# Designing a minibinder against anti-sigma F factor

How can one small protein cover greasy side chains while also satisfying the charged and polar groups beside them? That is the problem posed by this largely helical site on anti-sigma F factor from Syntrophomonadaceae, where leucines and phenylalanines lie among acids, arginines and serines. Structures and effects on binding here all come from computation, not experiment.

Target sequence: MSIVNYVRFEFPSLPENVSFARSCVGAFVSQLNCTLDDIEEIKLVVSEAVSNCIIHGYENRNDGKIEIIASLLDDRSLELTVKDYGKGIENLEQAMQPSYSSDPNRMGLGFTFMKSFMDEMEISTQPHEGTSVLLKRHFLNRDRQAYA

Starting binder, 94 residues: MSLRESLRRLLRRLFPDIYARRANGGGDDEESQREERAFMGKVLIKIFEKNPELAQNPEVRREIIEAFAEEFGFTEDEVREIRRQAAEVAARNQ

Each mutant carries one or more swaps in the template, meaning the best binder so far, and is compared with it.

## Mutant 1

What does Lys42→Arg do in the binder's third helix?

Result: The swap is computed to be favorable, and Arg42 enters the template. Both lysine and arginine form a salt bridge with target Asp37. The contacts alone do not explain the gain, though arginine's flat guanidinium group may pair better with the carboxylate.

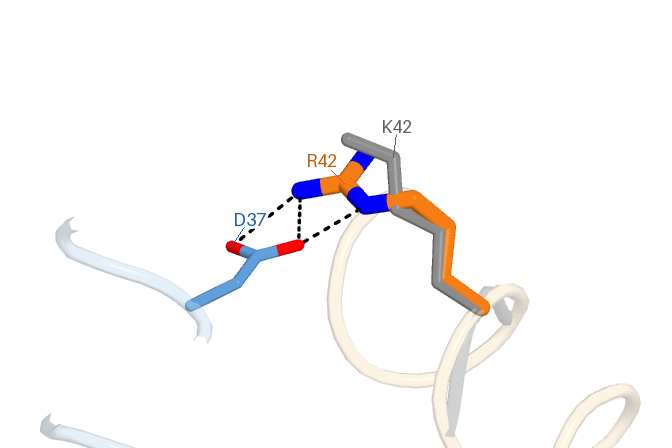
Lys42→Arg beside target Asp37, with the old side chain gray, the new one orange and target residues blue. Only one of the repeated predictions is pictured each time, with dashes for its possible hydrogen bonds; some don't hold up in repeat predictions, and the text doesn't count them.

## Mutant 2

How does the neighboring swap Val43→Phe fare?

Result: It ranks worse and is dropped. Valine rests against target Leu44 and Phe117, and phenylalanine reaches Phe113 as well. Added hydrophobic contact is thus not enough; the ring may be too bulky for this spot.

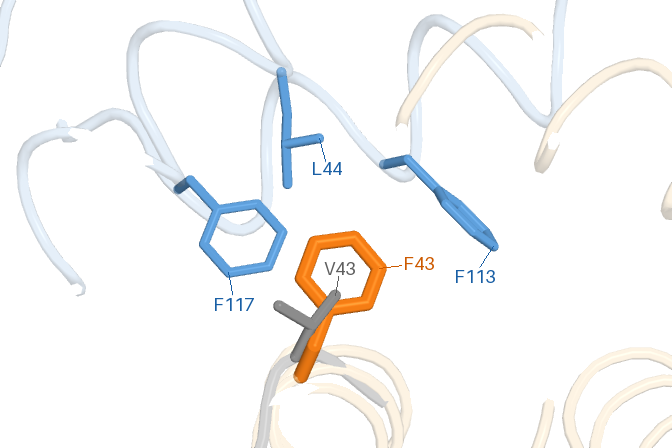
Val43→Phe with target Leu44, Phe113 and Phe117.

## Mutant 3

What follows from combining Leu3→Ala and Leu7→Lys in the first helix with Asp17→Tyr in the second?

Result: This is a poorer predicted binder, so the template stays. Positions 3 and 7 lose their hold on target Tyr100 and Leu109, respectively. Tyr17 lies against target Arg22 and Leu44 but gives up aspartate's salt bridge to Arg22, and the binder moves somewhat. Lost hydrophobic cover is a plausible cause, though the swaps cannot be separated.

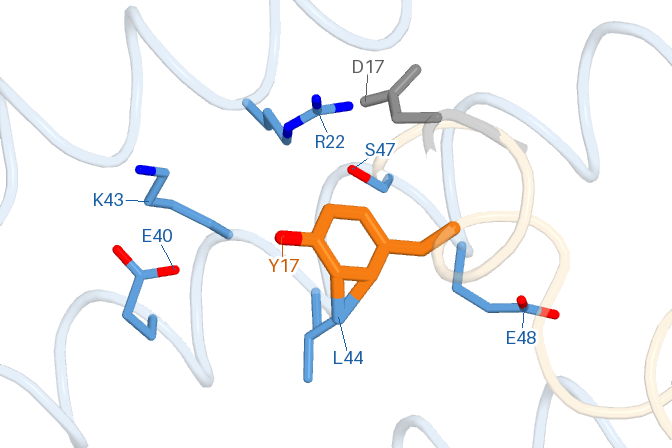
Asp17→Tyr near target Arg22 and Leu44, with the old binder overlaid on the new pose.

## Mutant 4

How does Ile47→Phe in the third helix affect the design?

Result: The predicted effect is positive, and Phe47 is carried forward. Isoleucine contacts target Phe113 and Phe117, whereas the new ring meets Thr112 and Phe113, perhaps fitting that surface better. Elsewhere, binder Arg13 gains contact with target Ser51 and Ile55, while binder Leu10 and Leu14 lose some contacts.

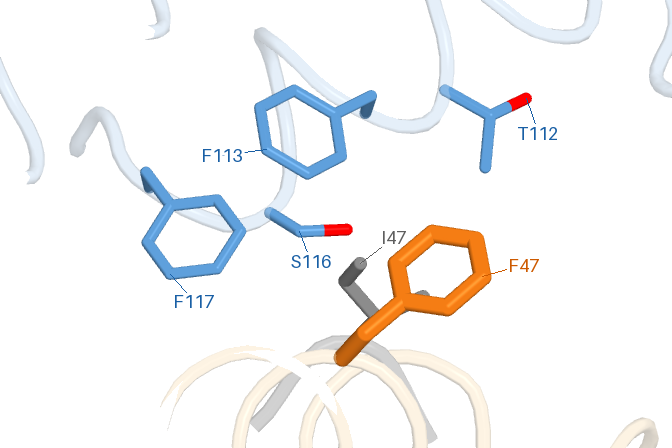
Ile47→Phe among target Thr112, Phe113, Ser116 and Phe117.

## Mutant 5

What happens with Met1→His at the N-terminus, Arg13→Ser in the first helix and Val43→Tyr in the third?

Result: The mutant ranks far worse and is discarded. His1 lacks methionine's contact with target Ser102. Ser13 makes a backbone hydrogen bond with target Ser51, but arginine's salt bridge to Glu48 and its reach to Ile55 are gone. Tyr43 meets the same target residues as valine. Both the lost charge pair and the added bulk may contribute.

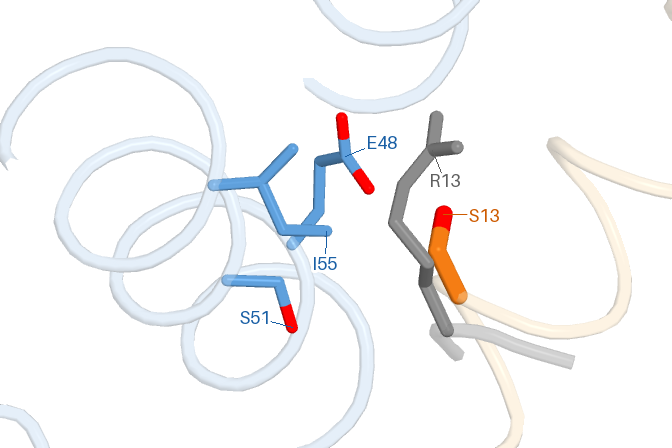
Arg13→Ser with target Glu48, Ser51 and Ile55.

## Mutant 6

How do Ser6→Gly and Arg13→Tyr in the first helix work with Lys46→Leu in the third?

Result: Together they are computed to be strongly unfavorable, and none is kept. The binder sits differently on the target. Gly6 loses serine's faint contacts, while Tyr13 hydrogen-bonds to target Ser51 and Asn52 and rests against Ile55 and His56. Leu46 meets target Leu44 instead of Glu41 and Phe117. The salt bridges to target Glu48 and Glu41 both vanish, which may outweigh the new contacts.

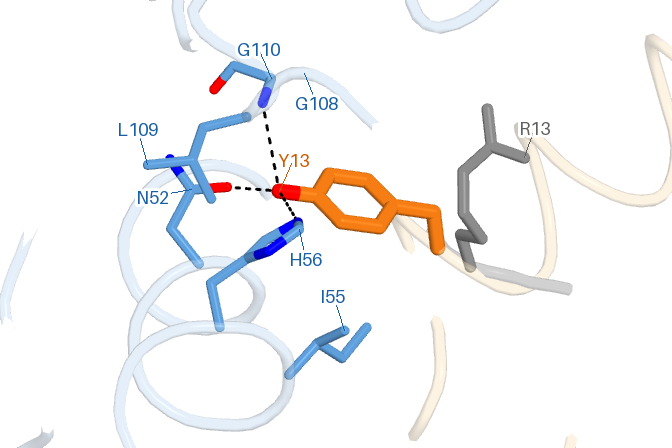
Arg13→Tyr near target Asn52, Ile55 and His56, with the old binder overlaid on the new pose.

## Mutant 7

What is the effect of Asp17→Glu in the second helix?

Result: The ranking hardly moves, and Asp17 stays. The longer acid trades a hydrogen bond to target Ser19 for a salt bridge to Arg22, apparently an even exchange.

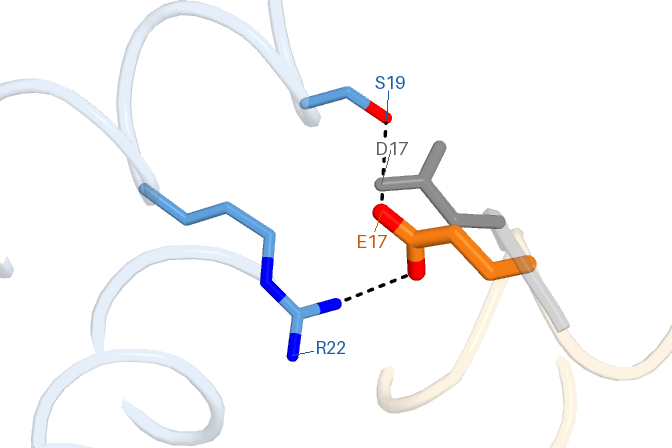
Asp17→Glu beside target Ser19 and Arg22.

## Mutant 8

What comes of Ser6→Gln in the first helix, Phe15→Met in the following loop and Phe48→Leu in the third helix?

Result: This is a better predicted binder, and all three swaps join the template. Where serine only grazes a target loop, the longer Gln6 hydrogen-bonds to the backbone of Ser101. Met15 retains contact with target Leu44, and binder position 48 has no consistent target contact before or after. Binder Met40 also reaches target Leu44, and binder Leu14 gains a backbone hydrogen bond with target Ser47. No single swap can take the credit.

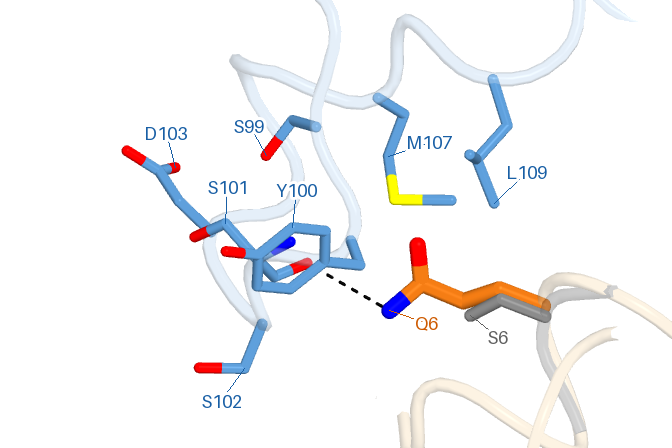
Ser6→Gln with target Tyr100, Ser101, Ser102 and Leu109.

## Mutant 9

How does Leu3→Phe in the first helix compare?

Result: The predicted effect is neutral, so Leu3 remains. Leucine lies against target Tyr100, and phenylalanine adds Ser99 and Leu109. Leucine may already supply the cover that matters here.

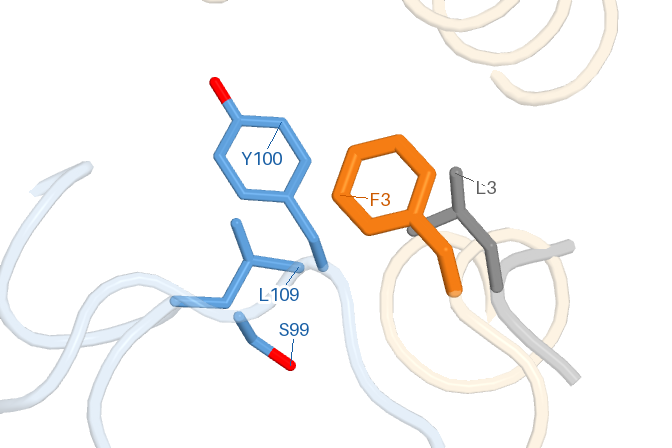
Leu3→Phe with target Ser99, Tyr100 and Leu109.

## Mutant 10

What does Leu54→Phe do in the fourth helix?

Result: It ranks about level with the template and is not adopted. The side chain leaves target Tyr100 for Thr112, seemingly replacing one contact with another of similar worth.

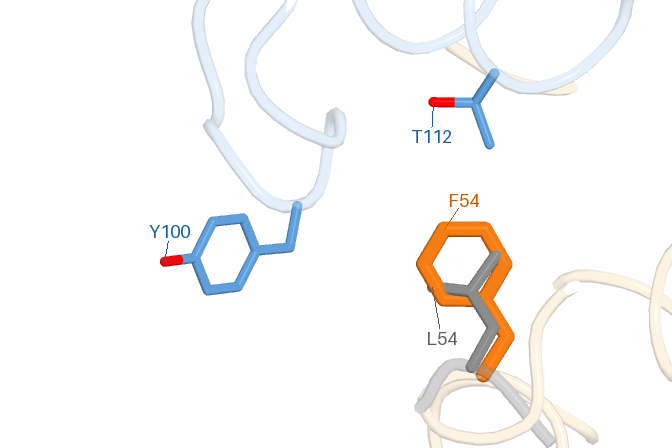
Leu54→Phe with target Tyr100 and Thr112.

## Mutant 11

How does Val43→Tyr in the third helix fare on its own?

Result: The swap is computed to be unfavorable, and valine stays. Both side chains touch target Leu44, Phe113 and Phe117. Binder Leu7 and Phe47 gain contacts, but binder Arg13 and Leu14 lose their links to target Ser51 and Ser47, respectively. Taken with mutant 2, this suggests that a ring at position 43 crowds the interface.

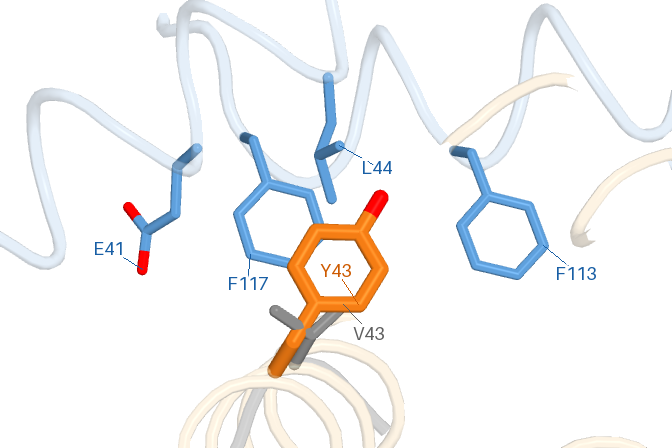
Val43→Tyr among target Glu41, Leu44, Phe113 and Phe117.

## Mutant 12

What does Asp17→Glu do in the current template?

Result: Predicted binding is essentially unchanged, and the swap is left out. Aspartate now has no regular target partner, while glutamate again pairs with target Arg22. The cost of stripping water from both charges may cancel their attraction.

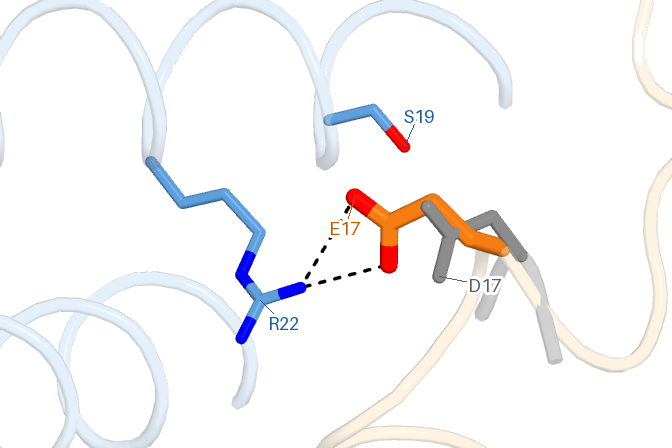
Asp17→Glu with target Ser19 and Arg22.

## Mutant 13

What follows from Lys46→Arg in the third helix?

Result: The two designs rank about equally, and lysine is retained. Arginine keeps the contact with target Phe117 and stays near the like charge of Arg137, but loses the salt bridge to Glu41. The contacts do not show why that loss is tolerated.

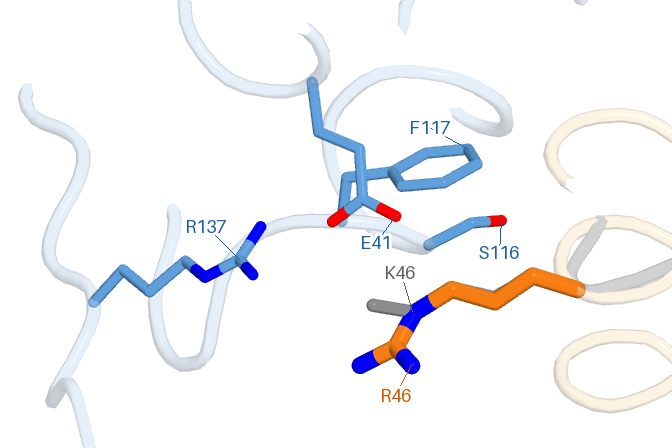
Lys46→Arg with target Glu41, Phe117 and Arg137.

## Mutant 14

What happens when the third helix receives Phe39→Arg, Met40→Leu and Phe47→Leu?

Result: The predicted effect is strongly negative, and the template stands. Phe39 spreads across target Asp37, Glu40, Glu41 and Leu44, whereas Arg39 only brushes Asp37 despite its complementary charge. Leu40 loses methionine's contact with target Leu44. Leu47 leaves target Thr112 and Phe113 and merely skims Ser116 and Phe117. Weaker packing along this helix probably explains the drop, though each swap's share is unknown.

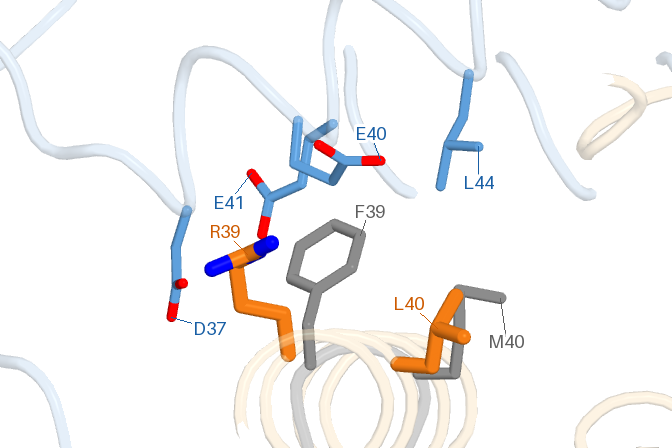
Phe39→Arg and Met40→Leu with target Asp37, Glu40, Glu41 and Leu44.

## Mutant 15

How do Met15→Tyr in the loop, Asp17→Glu in the second helix and Ser32→Thr in the third perform together?

Result: The combination is computed to be neutral and is set aside. Tyr15 keeps methionine's contact with target Leu44 and adds Arg22. Glu17 hydrogen-bonds to target Ser19 and forms a salt bridge with Arg22, while neither residue at position 32 engages the target. Extra contacts around Arg22 again bring no evident gain.

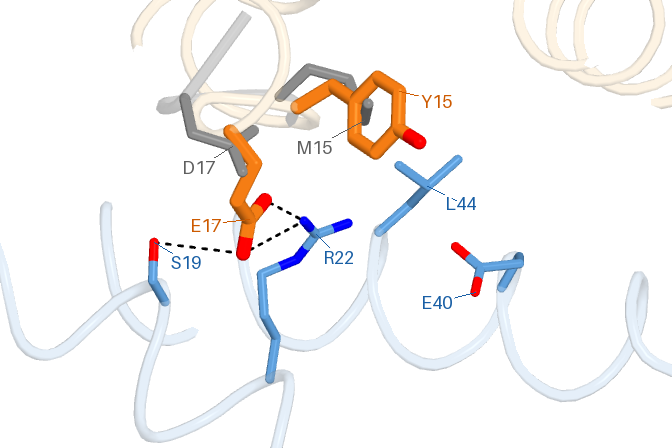
Asp17→Glu and Met15→Tyr with target Ser19, Arg22 and Leu44.

## Mutant 16

What comes of Met15→Trp in the loop, Val60→Ile in the fifth helix and Asp77→Glu in the sixth?

Result: The mutant ranks much like the template, which is kept. Trp15 meets target Leu44 as methionine does, and Ile60 rests against target Tyr100, which valine only grazes. Neither acid at position 77 holds a target contact. Position 15 appears to tolerate varied large side chains.

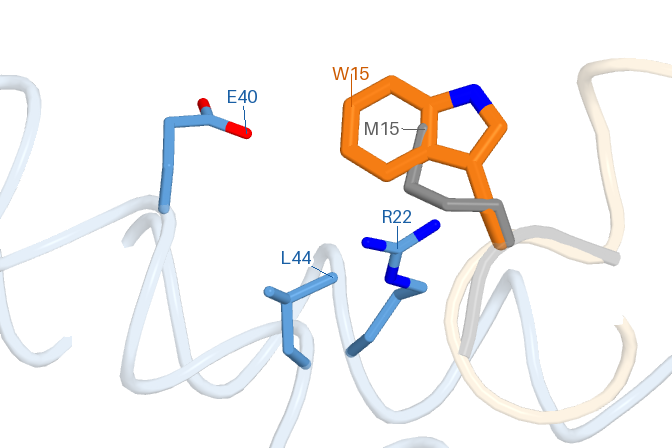
Met15→Trp with target Arg22, Glu40 and Leu44.

## What this target wants from a binder

The best design is mutant 8, carrying Ser6→Gln, Phe15→Met, Lys42→Arg, Ile47→Phe and Phe48→Leu. It ranks far better than the start, and its interface is predicted with confidence.

Final sequence: MSLREQLRRLLRRLMPDIYARRANGGGDDEESQREERAFMGRVLIKFLEKNPELAQNPEVRREIIEAFAEEFGFTEDEVREIRRQAAEVAARNQ

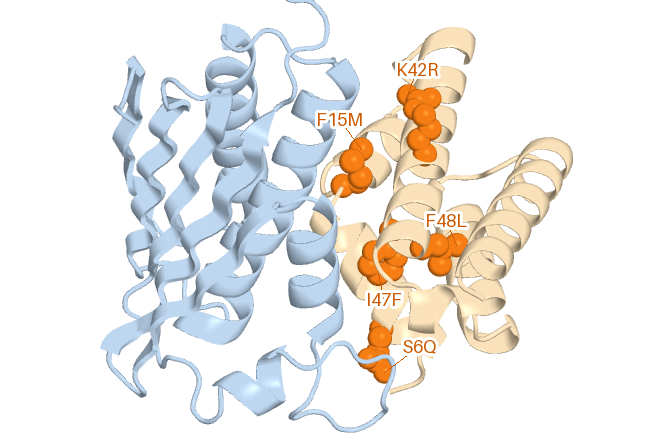
The final complex, with the target pale blue, the binder pale orange and side chains that differ from the start shown as orange spheres.

The predictions favor a hydrophobic face over target Leu44, Phe113 and Phe117, sized position by position. Single swaps support a ring at binder position 47 and compact valine at 43. Binder Leu14, Met15, Phe39 and Met40 complete the cover of target Leu44, while binder Leu3 and Leu54 meet target Tyr100, and binder Leu7 and Leu10 meet target Leu109.

Around this face, the favored design pairs binder Arg42, Lys46 and Arg13 with target Asp37, Glu41 and Glu48, respectively, and binder Gln6 bonds to the target's Ser101 backbone. The preference for Arg42 is shown in isolation, whereas support for Arg13, Gln6 and Phe39 comes from combined swaps.

The predictions argue against rings at binder position 43 and, less specifically, against combinations that remove Arg13, the leucines at 3 and 7, or the rings at 39 and 47. Larger side chains at 3 and 54, or a salt bridge to target Arg22, bring no computed advantage.